Fitting a minibinder to a DUF1616 domain

How do you grip a protein surface where greasy side chains lie right beside charged ones? Covering the first kind is usually favorable, but covering the second strips away water that the binder must somehow replace. Our target, a DUF1616 domain-containing protein from Euryarchaeota, poses this problem across several strands and their flanking loops. Every structure and binding outcome here is a computer prediction, with no assay behind it.

The target sequence: MVKYASYWDASNWASYVEVLNLQDQRADYRIIVYDRDGSACWQDTRTLTPHAAERIFINQHTPQGDRREGLVVVEPVREGDEFPSVLIIYAEGQHWKEGMRFVPFTRVP

The starting minibinder, 94 residues long: MSLEVELVNQLFDENGNVSLYILAVRIKFDGFYYDYSVFIIKKTGLFVAFVFDLDPEKNFPPKNIDTFDDLVKYFRKLFGKGIKIKEEIEKIMN

Backbone model:
Amino acid sequence: MVKYASYWDASNWASYVEVLNLQDQRADYRIIVYDRDGSACWQDTRTLTPHAAERIFINQHTPQGDRREGLVVVEPVREGDEFPSVLIIYAEGQHWKEGMRFVPFTRVP
Amino acid sequence: MSLEVELVNQLFDENGNVSLYILAVRIKFDGFYYDYSVFIIKKTGLFVAFVFDLDPEKNFPPKNIDTFDDLVKYFRKLFGKGIKIKEEIEKIMN
């Protein structure tokens, strides 16, 4: 099962995940957000049509407090399906055009 | 105007051919930066691109684009025919 994992940060940043269904058919994926202690603080099962993509705002799914950061995982529901992803982090409340970073997800076989 | 196109990631099919490109596109135009993420699926008989405008005030689904020509036209419509987006993406895909 191929998973995508990255490190979100909502402390002083907006974190977004963009997910693509690489299949020629409708497919489901799970997204799991972990806090910095490794506890799953949010998860969802989502559906995308063939070759469709969507963006998810991570900040709204993280606990409040100091140092809001952790891992995010995207994984297929069906073994063999693939959902390539990218994490985008930028400074909220600043000029959005000056503080944007792209963080590739690590593909875990 | 300046244009930066960066390969963020790529995936390979079972035959070792690239099947997906993930690009970061940054354009400096008239004193402002415009950022996009672009996913390009390229398989035998299939081209699909998705353009995410990274403006935080935009919360629309990505623009779905069915040909490379239309992907180039998307950026030319916004930034003029002089933008070298075709050439920069071709450097990555070829």

Each round mutates the current lead, the best binder so far, and only a predicted gain is carried forward.

Round 1 pairs Ala24Glu with Ile41Leu, for a predicted loss. In the starting binder, Ala24 on strand 2 meets target Phe102, and Ile41 on strand 3 rests on target Leu20, Leu22 and His51. The variant cannot be placed reliably, so either the new charge or the altered branching could be responsible.

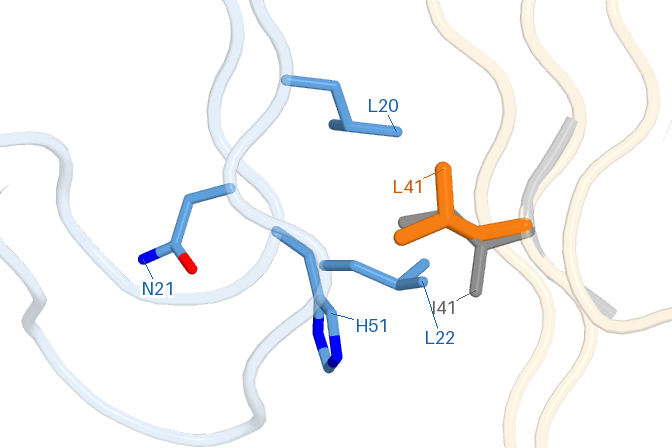
Ile41Leu overlaid on the earlier pose near target Leu20, Leu22 and His51, with the old side chain gray, the new one orange and target residues blue. Only one of the repeated predictions is pictured each time, with dashes for its possible hydrogen bonds; a bond that most other predictions lack is treated as absent in the text.

Round 2, Phe39Met, leaves predicted binding about level. On strand 3, methionine keeps the ring's contacts with target Glu18 and Leu20 but misses Val86. A flexible hydrophobic chain seems an adequate substitute.

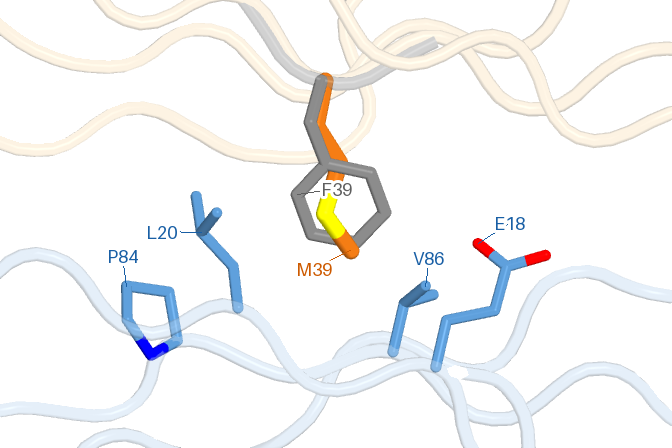
Phe39Met with target Glu18, Leu20, Pro84 and Val86.

In round 3, Leu46Ala brings a predicted loss. Binder Leu46, on strand 4, leans against target His51. The new pose is uncertain, but alanine is probably too short to cover that ring.

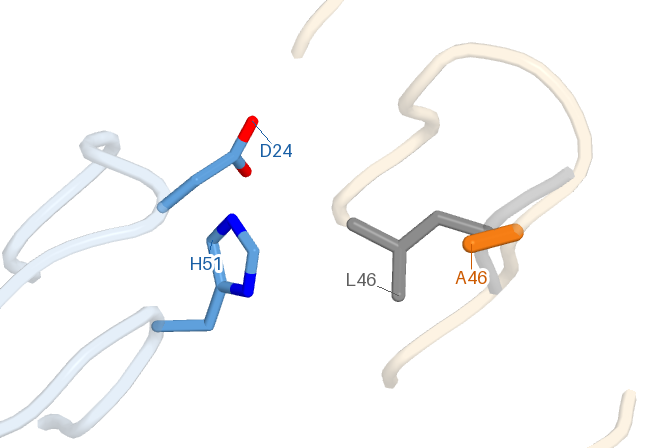
Leu46Ala overlaid on the earlier pose, with target Asp24 and His51.

Round 4 combines Ala24Met and Ile41His with little predicted change. Methionine reaches target Met100 as well as Phe102, while histidine retains only target Leu22. Binder Asn64 also gains a hydrogen bond to the target's His51 backbone, so added and lost contacts may cancel.

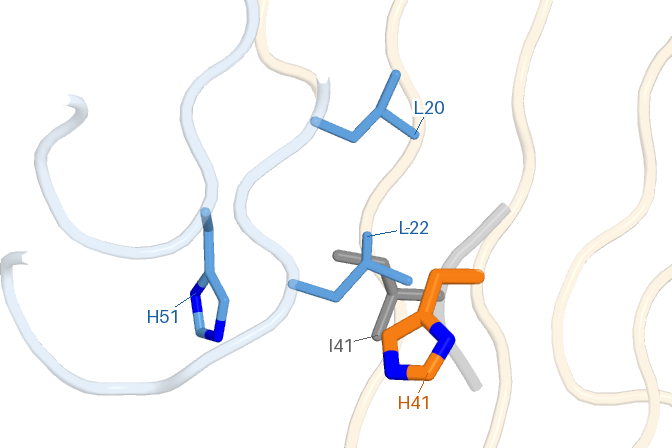
Ile41His with target Leu20, Leu22 and His51.

Ala24Phe and Asp35Tyr, in round 5, are a predicted draw. Binder position 24 still meets target Phe102. On strand 3, tyrosine keeps aspartate's contact with target Met100, and adds packing against target Lys97 and a hydrogen bond to its backbone. Binder Ile41 loses target Leu22, perhaps offsetting this.

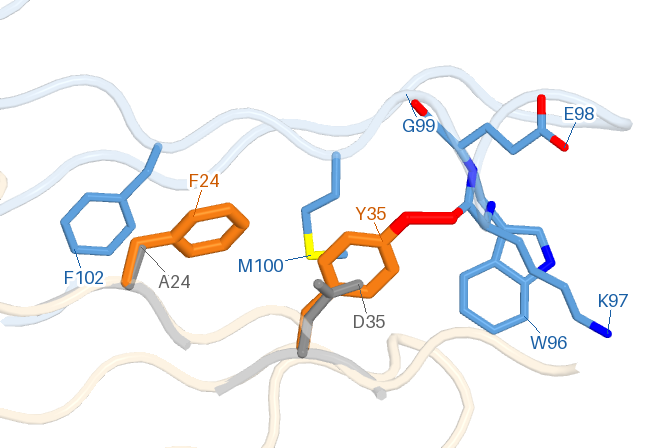
Asp35Tyr and Ala24Phe with target Trp96 through Met100 and Phe102.

Round 6 tries Lys43Ala with Val48Met, and the predicted loss is large. Binder Lys43, on strand 3, normally forms a salt bridge with target Asp24 and a hydrogen bond to the target's Leu22 backbone. Binder Val48, on strand 4, only grazes target His51. No dependable pose emerges, though the missing lysine is the likelier culprit.

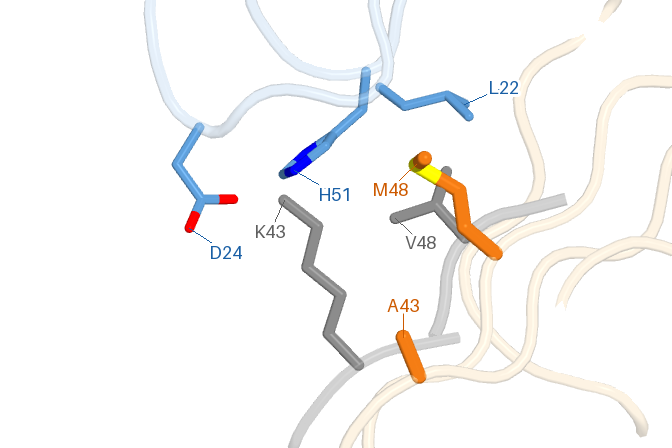
Lys43Ala and Val48Met with target Leu22, Asp24 and His51.

Round 7 makes Lys43Leu alone, giving a predicted loss. Placement is again uncertain, but leucine can form neither of lysine's polar bonds. This suggests that the charged tip matters near target Asp24.

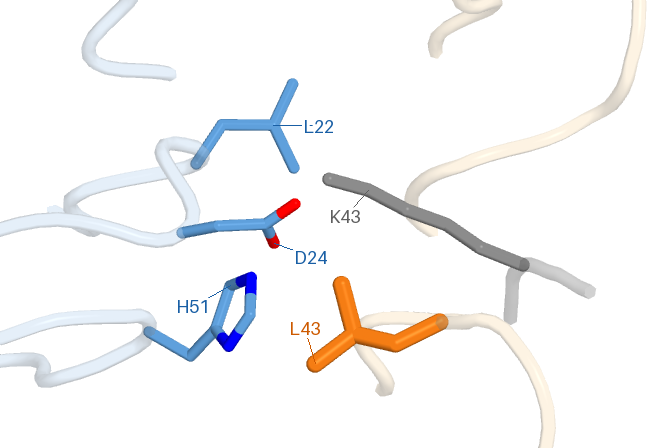
Lys43Leu overlaid on the earlier pose, with target Leu22, Asp24 and His51.

Tyr33Glu and Phe39Ile make round 8 a predicted loss. Two rings leave strand 3, one from against target Lys97 and the other from target Glu18, Leu20 and Val86. Poorer packing is plausible, but the pose is unreliable and neither mutation is isolated.

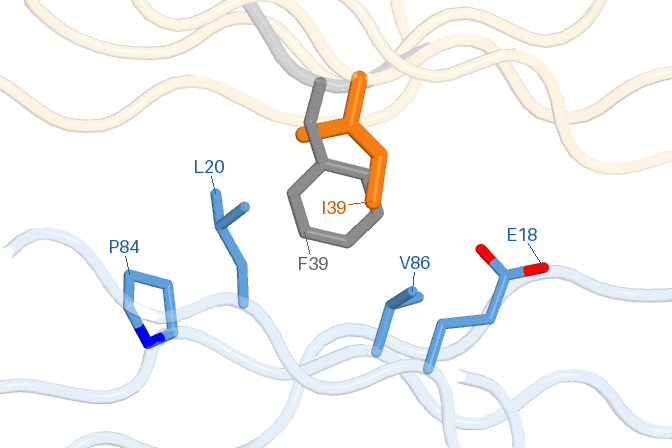
Phe39Ile with target Glu18, Leu20, Pro84 and Val86.

Round 9 introduces Ser19Ile and Phe32Asp, for a predicted gain. Neither original residue, on strands 2 and 3 respectively, touches the target consistently. Now isoleucine brushes target Leu22 and aspartate brushes target Lys97. The pairings are chemically sensible but too faint to explain the result. Both mutations enter the current lead.

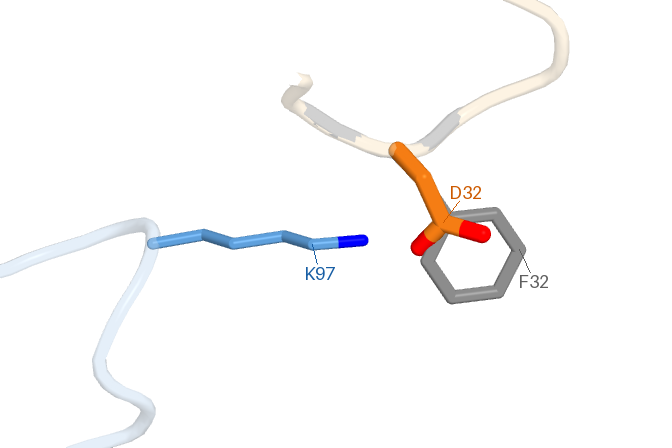
Phe32Asp with target Lys97.

In round 10, Asp35Tyr with Val48Lys yields a predicted gain. Where aspartate meets only target Met100, tyrosine also lies against Trp96, Lys97 and Gly99 and hydrogen-bonds to the Lys97 backbone. The new lysine settles onto target His51, which valine hardly reaches. Binder Ile22 and Arg26 pick up target Val86 and Phe102 respectively, while binder Tyr33 loses a backbone hydrogen bond to target Lys97. Given the draw in round 5, tyrosine's value may depend on its neighbors. Both mutations stay.

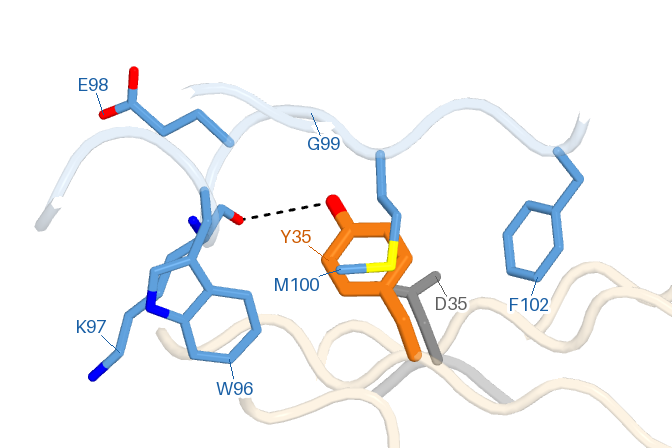
Asp35Tyr with target Trp96 through Met100 and Phe102.

Round 11, Ile22Ser plus Leu54Val, comes out as a predicted loss. On strand 2, serine nearly gives up isoleucine's contact with target Val86. Valine, in a binder loop, keeps leucine's target partners Ile88, Met100 and Phe102. That points toward position 22 without proving it.

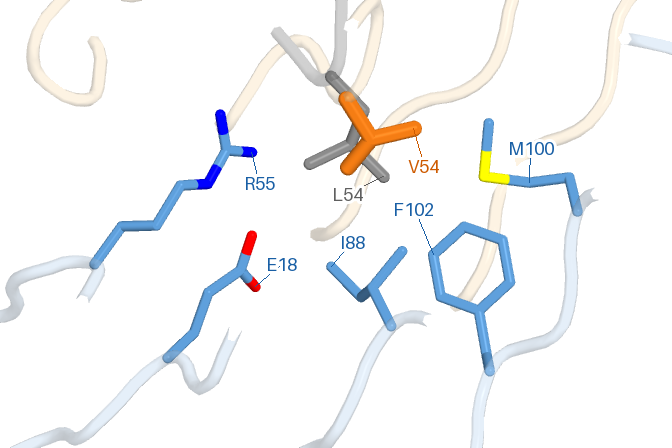
Leu54Val with target Ile88, Met100 and Phe102.

Phe52Ile and Asp55Leu produce a predicted loss in round 12. The ring on strand 4 spans target Glu18, Ala53, Glu54 and Arg55, whereas isoleucine reaches only Glu18. In the following loop, leucine drops aspartate's contact with target Trp96, and binder Phe39 also loses target Val86. Reduced coverage may account for the result.

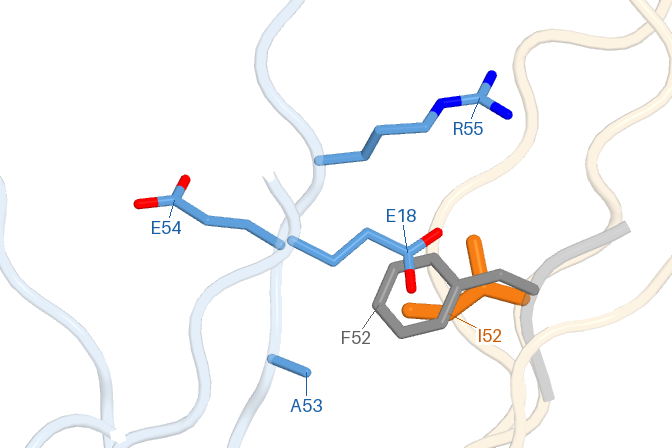
Phe52Ile with target Glu18, Ala53, Glu54 and Arg55.

Round 13 makes Phe50Val, and the predicted gain is large. On strand 4, phenylalanine touches target Leu20, His51, Ala52 and Ala53, while valine keeps just Ala53. Binder Phe39 loses target Val86, and binder Asp53 loses its backbone hydrogen bond to target Arg55. These contacts do not explain the gain. Perhaps valine, which favors strands, steadies the binder or relieves crowding. It joins the current lead.

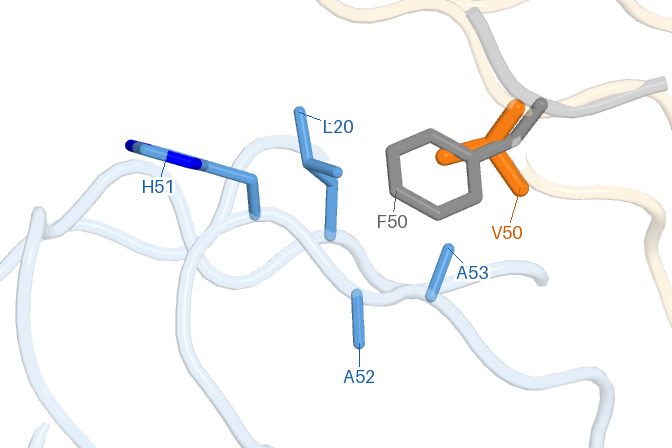
Phe50Val with target Leu20, His51, Ala52 and Ala53.

With Leu20Ile and Tyr35Glu, round 14 shows a large predicted loss. Binder position 20, on strand 2, trades target Leu20 for Leu22 and keeps Pro84. Glutamate retains only target Met100, giving up tyrosine's broad packing and its hydrogen bonds to the target backbone at Lys97 and Gly99. Binder Arg26 and Asn59 lose hydrogen bonds too. Removing the tyrosine looks the more damaging change.

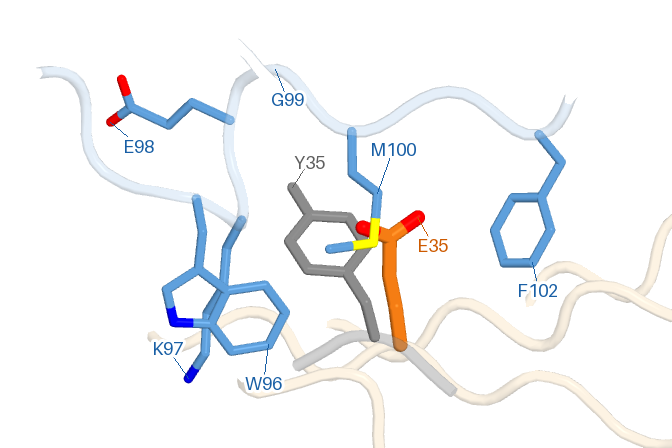
Tyr35Glu with target Trp96 through Met100 and Phe102.

Round 15 combines Ile19Phe and Pro56Ser, for a steep predicted loss. Phenylalanine meets target Leu22 more fully than isoleucine, and binder Asp53 regains its bond to target Arg55. Serine, however, abandons the loop proline's seat on target Tyr90, Trp96 and Met100. Proline stacks well on aromatic rings and stiffens loops, so its removal probably outweighs the additions.

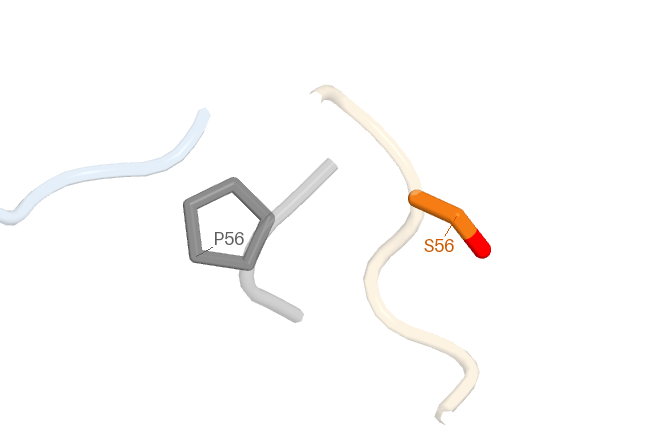
Pro56Ser, with the old binder overlaid on the new pose.

Tyr36Gln, in round 16, makes little predicted difference. Either side chain on strand 3 merely skims target Phe102, suggesting a peripheral position. Binder Tyr35 gains contact with that ring, while binder Asn59 loses its hydrogen bond to target Arg55.

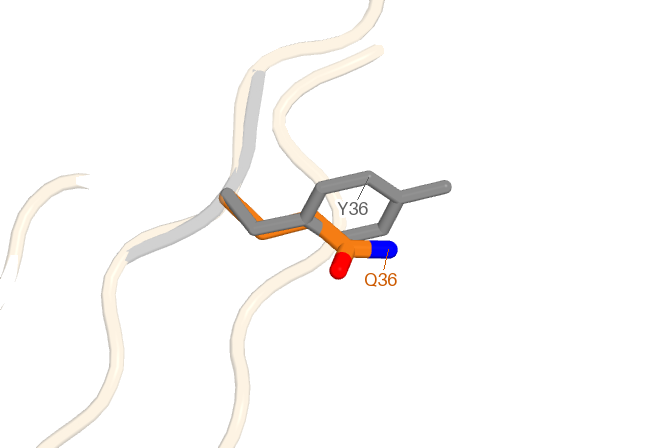
A close-up of binder mutation Tyr36Gln.

Round 17 pairs Lys48Thr with Phe52Lys, and predicted binding holds steady. Threonine still meets target His51. The new lysine keeps target Glu18 and Ala53, loses Glu54 and Arg55, and hydrogen-bonds to the Ala53 backbone. That bond may help compensate for the missing ring, though contacts also shift both ways elsewhere.

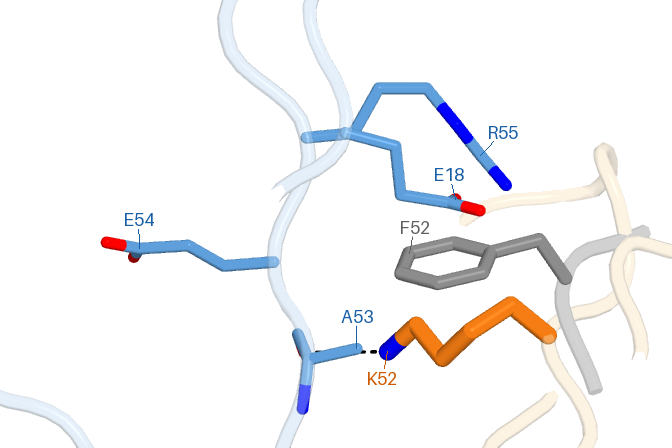
Phe52Lys with target Glu18, Ala53, Glu54 and Arg55.

The best design is the one from round 13, a large predicted gain over the start. It carries Ser19Ile, Phe32Asp, Asp35Tyr, Val48Lys and Phe50Val.

Its sequence: MSLEVELVNQLFDENGNVILYILAVRIKFDGDYYYYSVFIIKKTGLFKAVVFDLDPEKNFPPKNIDTFDDLVKYFRKLFGKGIKIKEEIEKIMN

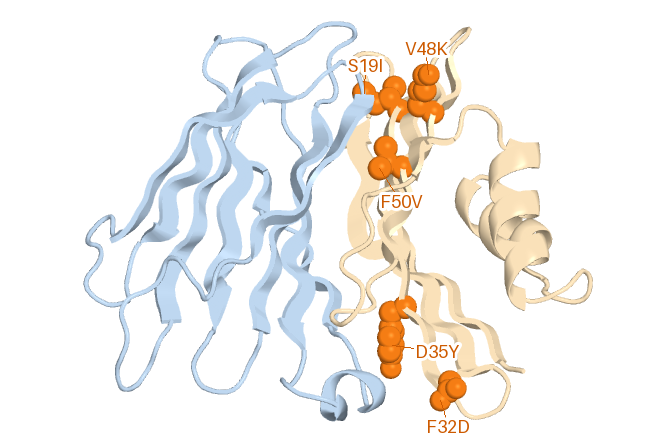
The final complex, with the target pale blue, the binder pale orange and side chains that differ from the start as orange spheres.

For this target, the predictions favor a hydrophobic sheet with well-placed polar anchors. Binder Ile22, Phe39, Ile41 and Leu46 cover the patch formed by target Val86, Leu20, Leu22 and His51, and binder Lys43 supplies a positive charge for target Asp24. Around target Trp96 and Met100, the favored binder has a tyrosine at 35 that both packs and hydrogen-bonds, supported by Leu54 and Pro56. Binder position 50 does better with compact valine than with phenylalanine, while 52 seems to need the reach of phenylalanine or lysine.

The clearest things to avoid in the binder are trimming Leu46 to alanine and removing the charge at 43. Glutamate at 35, serine at 22 or 56, and isoleucine at 39 or 52 also accompany predicted losses, though each is seen only alongside another mutation.